The target was a hydrophobin from Puccinia graminis f. sp. tritici.

Target sequence: MKLSTTSFGIPMVILLFQLQASQVASFGCVNAGQDFPYPHCASKVRQESYSDGERIDVVDLIAAPWNGDFHYCDKDPFKTEACCKTDNPEFSVTKLILPDICHRPDGTRLLLN

Starting nanobody, numbered sequentially along the chain: QVQLVESGGGLVQAGGSLRLSCAVSGRTFSSKSMGWFRQAPGKEREFVAGIDWNGRITYVADSAKGRFTISRDNAKNSVYLQMDSLKPEDTALYYCAASKNGRYLFFTVSSPYPYWGQGTQVTVSS

In silico complex, binder last:
């Protein structure tokens, strides 16, 4: 859990408006669809360049860590919750096919920009 | 040294079936994802189907979905494309391709694949 504080010594009422706690979002894949049971954390889209001059948008995924109670995605660049078809601990896909391989925890297709 | 050799192509009537094979030489077959691509005369090479290194995940292009099935046998260092309900539009030179490593699933474009076979011809008559 991360807390942002902006001031000390300011009246408690003002400080409370500024203390919106960041907390580790927890998730599971029970609602992601029967074919998408494996929790992962997805990276931001990155571009990979190839020798023929083509550039391809790629997303990296790691198995979501488990703290004994829930899965979470709290380590840059892997901040996007995903429920995937595979239990591979690490893999990469193109941005184009990502929605067919992984869904969001709510069962919608995982589309990244 | 990685070498890929396709076989199983031929002439078949529409509605028929063929099974393509891709024999892969080299020590690292079981660490590579694999893809099938095809190229008809005058057209760009296009993705047909892909399979991850352990065979758990496959993906088939929309034009072939429900008709083609990709599989692999790591003990035989081989990848297969079962093609059913063939149409004249499936006529093409079919290539297998191997990824650089198994971290990448299959990519649906050709540029990421450093290893290619020479192809096997599939011709579907009406």
């Amino acid at each position: 859990m991360k807390l942002s504080t902006t001031s000390f010594g300011i009246p408690m009422v003002i400080l409370l408006f500024q203390l919106q706690a960041s907390q580790v979002a927890s998730f599971g894949c029970v609602n992601a669809g029967q074919d998408f049971p494996y929790p992962h954390c997805a990276s931001k889209v990155r571009q990979e360049s190839y020798s023929d001059g083509e550039r391809i948008d790629v997303v990296d995924l790691i198995a979501a860590p488990w703290n004994g109670d829930f899965h979470y995605c709290d380590k840059d660049p892997f901040k996007t919750e995903a429920c995937c078809k595979t239990d591979n601990p690490e893999f990469s896909v193109t941005k184009l096919i990502l929605p067919d391989i992984c869904h969001r925890p709510d069962g919608t297709r995982l589309l990244l920009n | 040294q990685v070498q890929l050799v396709e076989s199983g192509g031929g002439l078949v009537q529409a509605g028929g079936s063929l099974r393509l094979s891709c024999a892969v030489s080299g020590r690292t077959f079981s660490s590579k994802s694999m893809g099938w691509f095809r190229q008809a005369p005058g057209k760009e090479r296009e993705f047909v189907a892909g399979i991850d290194w352990n065979g758990r995940i496959t993906y088939v292009a929309d034009s072939a979905k429900g008709r083609f099935t990709i599989s692999r046998d790591n003990a035989k260092n081989s990848v297969y494309l079962q093609m059913d309900s063939l149409k004249p539009e499936d006529t093409a030179l079919y290539y297998c391709a191997a990824s650089k490593n198994g971290r990448y699933l299959f990519f649906t474009v050709s540029s990421p694949y450093p290893y290619w076979g020479q192809g096997t011809q599939v011709t579907v008559s009406s």

All structures and binding outcomes were computed, not measured.

The first step was F107D, in the binder's CDR3, where Phe107 rested against target Thr94. The variant's predicted affinity sank far below that of the starting design. No reliable binding arrangement emerged, so the cost of putting a charge in place of a nonpolar ring was only a possible explanation.

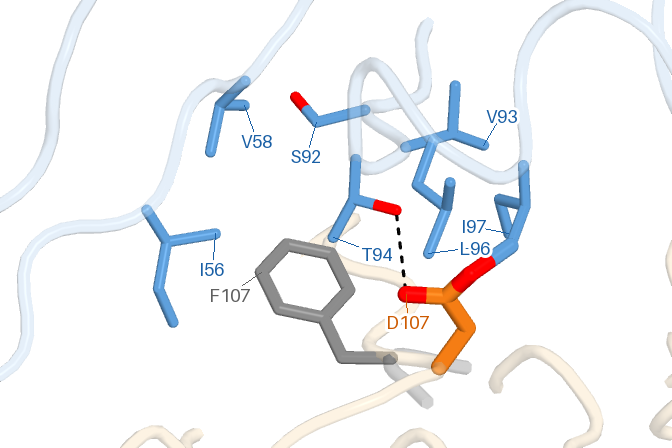
F107D near target Thr94 and Ile97, with the old side chain gray, the new one orange and target residues blue. These views use one predicted model apiece and draw its polar contacts as dashes; only those that persist from model to model count as bonds in the text.

F107I replaced the same ring beside target Thr94 with a branched hydrocarbon. After it, the binder was predicted to hold on far more loosely than the starting design. Again the complex could not be modelled reliably, suggesting that hydrophobicity alone was insufficient and the ring's size or shape mattered.

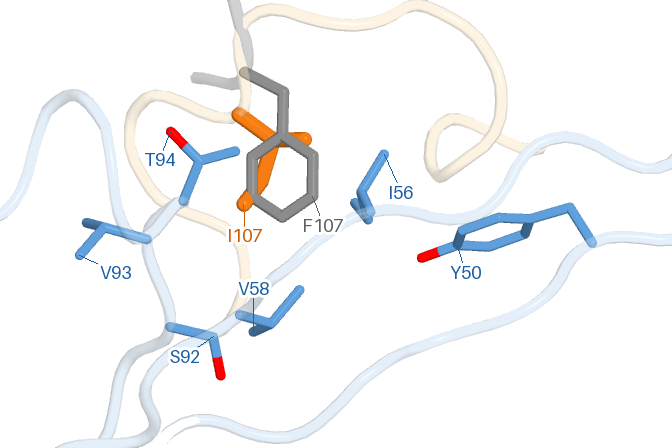
F107I with target Ile56, Val58 and Thr94.

G102R and Y104R came together in CDR3. Gly102 had no stable target contact, while Tyr104 hydrogen-bonded to target Glu48 and lay against Ser92. All told, the variant was predicted to bind more strongly, and it became the current lead. Arg104 formed a salt bridge with target Glu48 and a hydrogen bond to Tyr50, whereas Arg102 only grazed target Asn88. Binder Trp53, Ile57 and Phe106 also gained contacts. Charge pairing with Glu48 seemed the likeliest benefit, though neither replacement was tested alone.

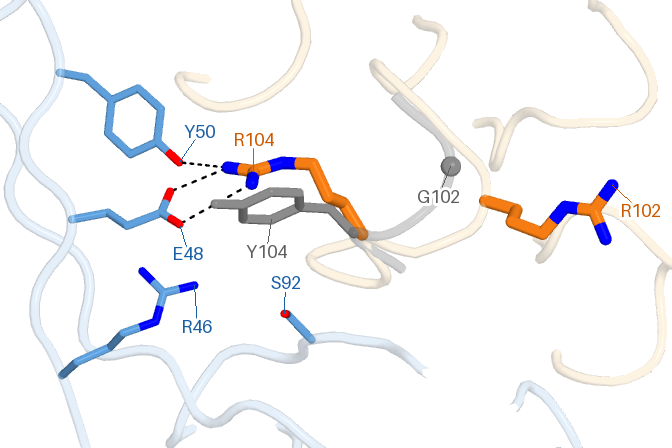
Y104R and G102R with target Arg46, Glu48, Tyr50 and Ser92.

S111G removed a CDR3 side chain that sat against target Tyr50 and Glu54 and hydrogen-bonded to Asp52 and Glu54. Following it, modelled binding was much weaker than the current lead's. Gly111 merely brushed target Tyr50, and binder Pro112 lost target Ile56. Losing the hydroxyl and loosening the backbone probably unsettled this stretch.

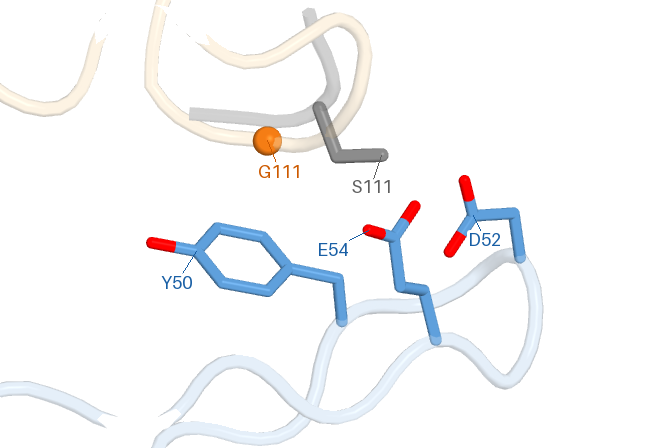
S111G with target Tyr50, Asp52 and Glu54.

S110R changed a CDR3 serine with no lasting target contact. The computed verdict was an impaired binder. Arg110 found no steady partner either, and the contacts did not explain the decline.

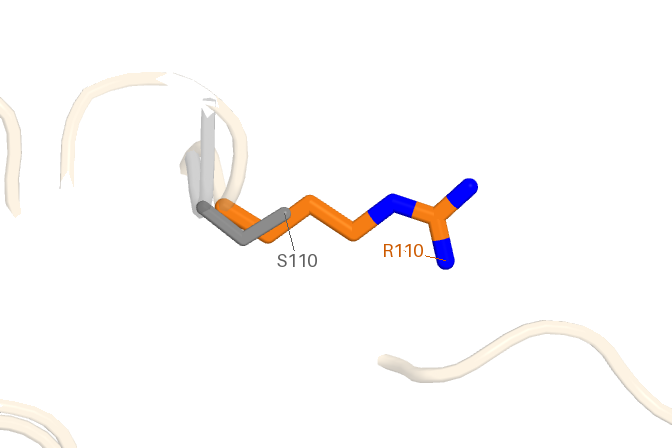
S110R, with no target residue close enough to be drawn.

The next step paired R56G with S111G. Arg56, in CDR2, formed a salt bridge with target Asp87, while Ser111 bonded to target Asp52 and Glu54. The binder bearing both was predicted to engage less tightly than the current lead. Gly56 lost the bridge, and Gly111 made a backbone hydrogen bond to target Glu54. That bond may have helped make the decline milder than with S111G alone.

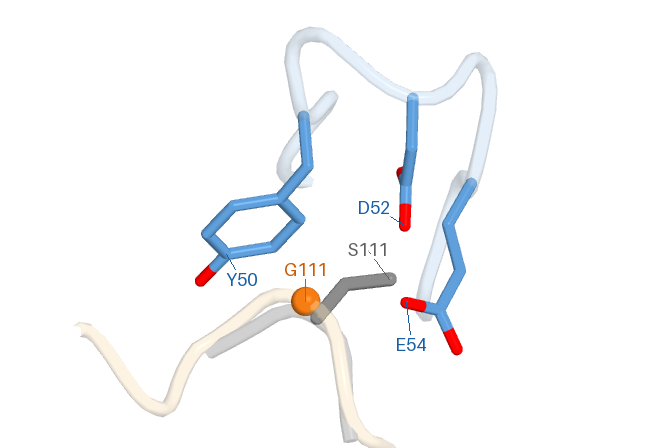
S111G in the paired variant, with target Tyr50, Asp52 and Glu54.

R103Q and L105F altered CDR3 residues whose backbones hydrogen-bonded to that of target Ser92. Arg103 also formed a salt bridge with target Glu90, and Leu105 touched target Phe91. Predicted affinity fell below the current lead's. The backbone bonds survived and Phe105 additionally reached target Thr86 and Val93, but Gln103 lost Glu90. The extra packing may not have repaid the lost charge pair, or the ring itself may have fitted poorly.

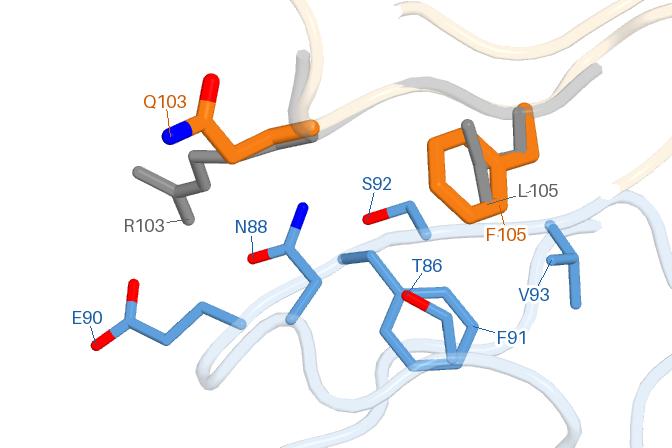
L105F and R103Q with target Thr86, Glu90, Phe91, Ser92 and Val93.

Y59R and V109Q followed. Tyr59, in CDR2, lay against target Ile97 and hydrogen-bonded to Asp100, while Val109, in CDR3, touched target Ile56. After these replacements, the binder was expected to hold on far more loosely than the current lead. Arg59 kept Ile97 and formed a salt bridge with Asp100, and Gln109 met target Glu54 and Ile56, but binder Phe106 lost target Glu48 and Val58. A polar amide on a nonpolar patch may have disturbed the loop, although the arginine could have shared the blame.

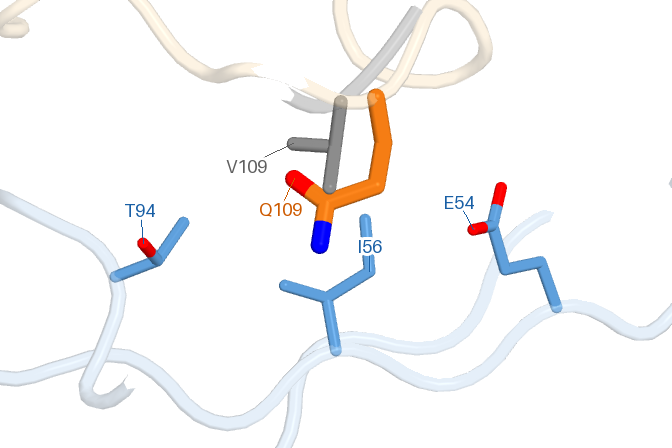
V109Q with target Glu54, Ile56 and Thr94.

L105I and P112K changed the CDR3 leucine beside target Phe91 and the proline resting on target Tyr50 and Ile56. Overall, the variant was predicted to bind more weakly. Ile105 kept the leucine's contacts and added target Val93, while Lys112 retained only Tyr50. Losing proline's compact, rigid ring was a plausible cause, not isolated here.

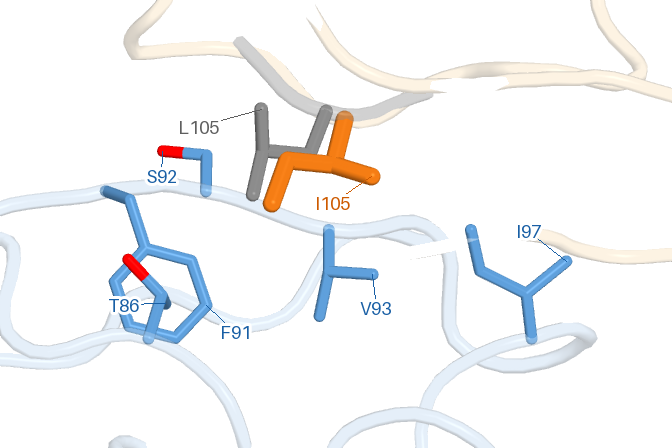
L105I with target Phe91, Ser92 and Val93.

F106N was combined with S111K. Phe106, in CDR3, nestled among target Glu48, Val58, Ser92, Val93 and Thr94, and Ser111 bonded to target Asp52 and Glu54. Following the pair, computed binding was much weaker. Asn106 only skimmed Thr94, while Lys111 formed a salt bridge with Asp52. The new charge pair apparently could not make up for losing both a broad aromatic surface and a small hydroxyl.

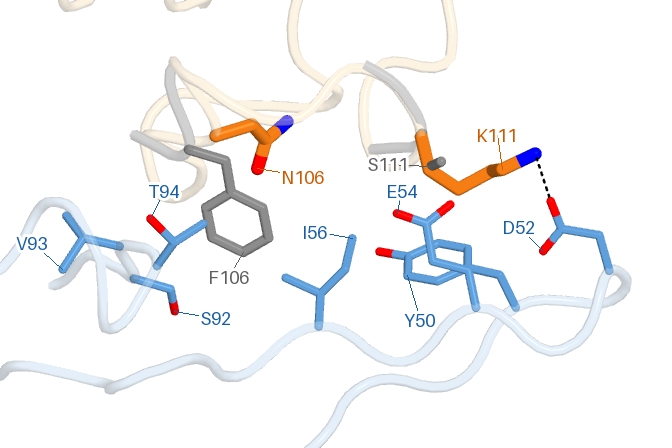
S111K and F106N with target Tyr50, Asp52, Glu54 and Thr94.

R56Y and F107V replaced the arginine paired with target Asp87 and the phenylalanine that, in the current lead, touched target Ile97. The predicted verdict was a severely impaired binder. Tyr56 had no stable partner, Val107 met target Thr94 instead, and binder Phe106 slipped off target Glu48 and Val58. Both the missing salt bridge and the rearranged packing probably contributed.

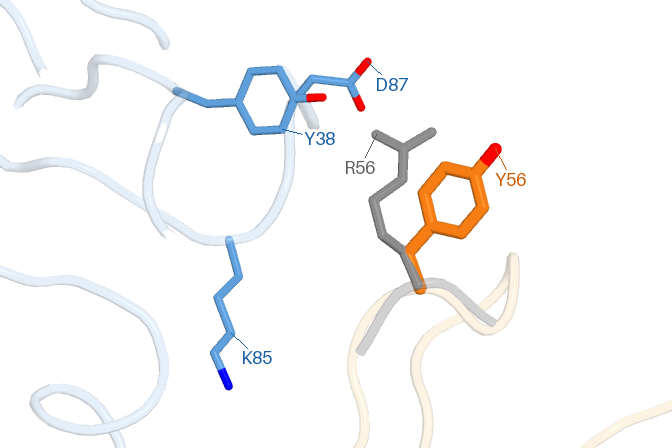
R56Y with target Tyr38, Lys85 and Asp87.

Y59R returned with T108N. Tyr59 contacted target Ile97 and Asp100, while Thr108, in CDR3, lightly touched target Leu96 and Ile97. The binder bearing both was modelled as engaging less tightly than the current lead. Arg59 again paired with Asp100 and Asn108 hydrogen-bonded to target Thr94, but binder Arg56 lost its bridge to target Asp87. The new polar contacts seemed to come at the expense of existing ones.

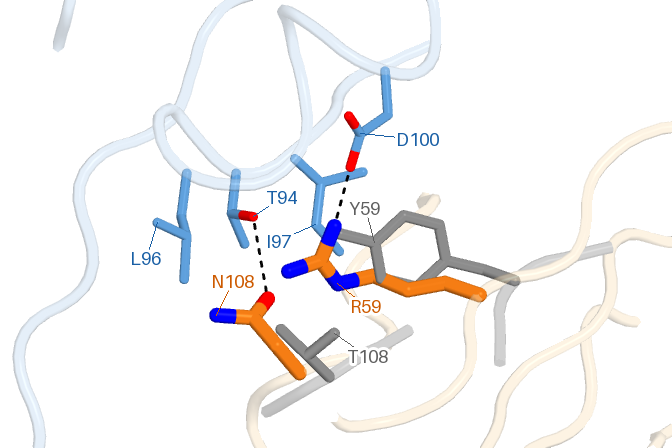
Y59R and T108N with target Thr94, Leu96, Ile97 and Asp100.

S111L put a larger, nonpolar side chain in place of the serine bonded to target Asp52 and Glu54. Predicted affinity dropped far below the current lead's. Leu111 lay against target Tyr50 and Asp52 but made neither hydrogen bond, suggesting that this acidic patch preferred a small donor to hydrocarbon bulk.

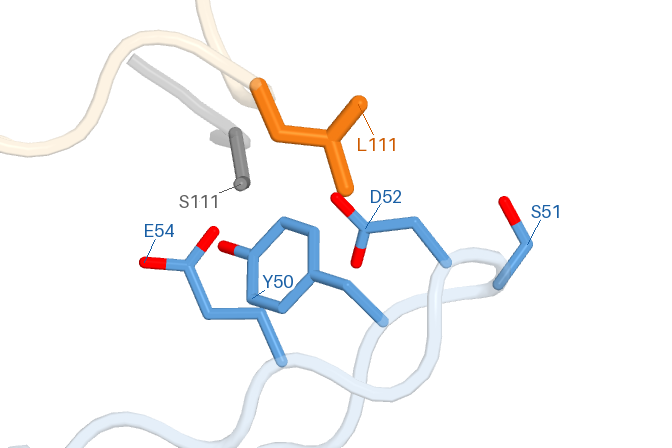
S111L with target Tyr50, Asp52 and Glu54.

I57V was tried with L105F. Ile57, in CDR2, sat against target Lys85, Thr86 and Ile101, and Leu105 against target Phe91. After the pair, the binder was predicted to hold on far more loosely than the current lead. No dependable complex emerged to explain why. Both variants carrying Phe105 had fared poorly, but neither isolated it.

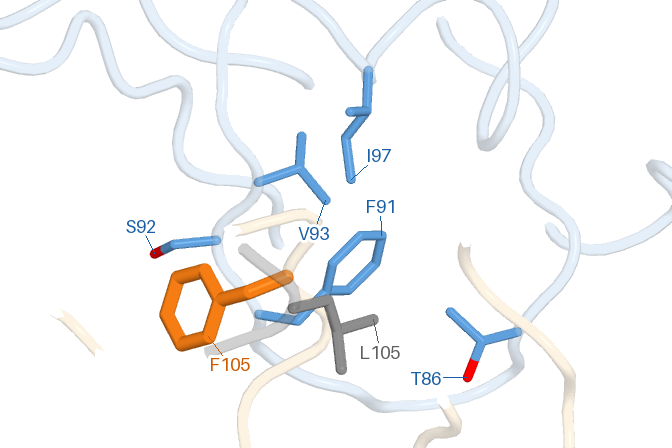
L105F laid onto the earlier design's pose, with target Thr86, Phe91 and Val93.

I57L moved the branch point of the side chain touching target Lys85, Thr86 and Ile101. All told, the variant was predicted to bind more strongly, and it became the current lead. Leu57 kept the same partners, while binder Ser111 lost its hydrogen bond to target Glu54. Leucine may have fitted more comfortably, but the contacts did not explain the gain.

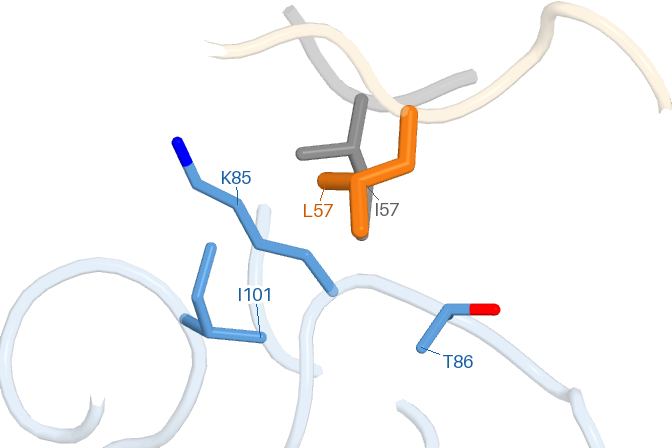
I57L with target Lys85, Thr86 and Ile101.

P112A trimmed the CDR3 proline lying on target Tyr50 and Ile56. Following it, modelled binding was weaker than the current lead's. Ala112 kept Tyr50 but lost Ile56, as lysine had, and binder Arg104 lost its hydrogen bond to Tyr50. Proline probably both supplied packing and held the loop in shape.

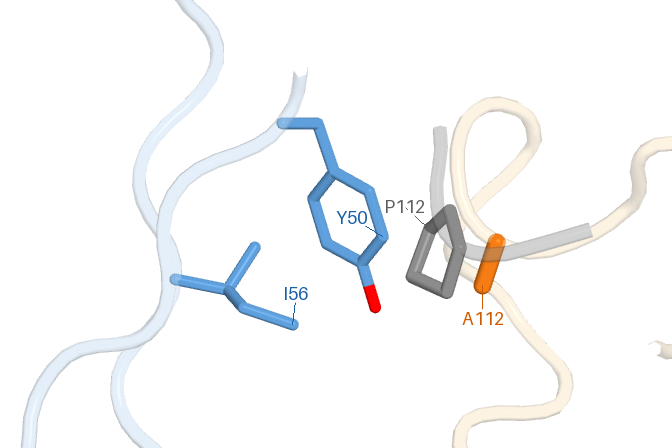
P112A with target Tyr50 and Ile56.

The best design carried I57L, G102R and Y104R. Its predicted binding was far better than the starting design's, and its interface was modelled with confidence.

Final sequence: QVQLVESGGGLVQAGGSLRLSCAVSGRTFSSKSMGWFRQAPGKEREFVAGIDWNGRLTYVADSAKGRFTISRDNAKNSVYLQMDSLKPEDTALYYCAASKNRRRLFFTVSSPYPYWGQGTQVTVSS

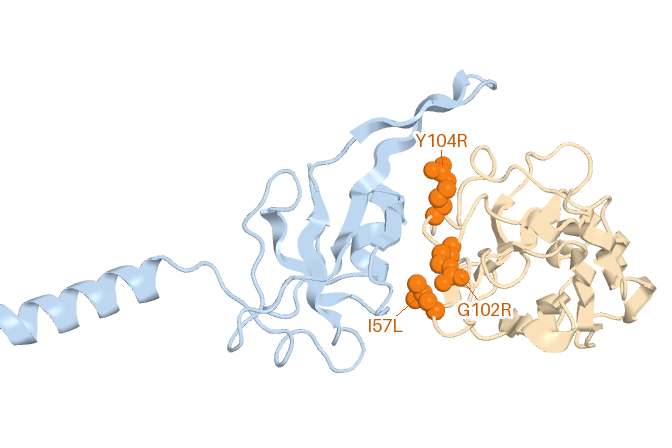
The final complex, with the target pale blue, the binder pale orange and side chains that differ from the start as orange spheres.

The predictions favored a CDR3 that paired its backbone with target Ser92 through Arg103 and Leu105, and presented aromatic rings at 106 and 107 to the target surface around Val58, Val93 and Ile97. Compact, nonpolar Val109 and Pro112 covered target Ile56, and the small hydroxyl of Ser111 suited target Asp52. Binder arginines at 104 and 56 matched target Glu48 and Asp87. In CDR2, leucine was preferred to isoleucine at 57, while Tyr59 offered packing and a hydrogen bond to target Asp100.

Single replacements argued most clearly against giving up Phe107, Ser111 or Pro112, or adding arginine at 110. Evidence for the binder's positions 56, 59, 103 to 106 and 109 came from paired replacements and was less certain. The predictions did not favor adding salt bridges where established packing or hydrogen bonds were lost in exchange.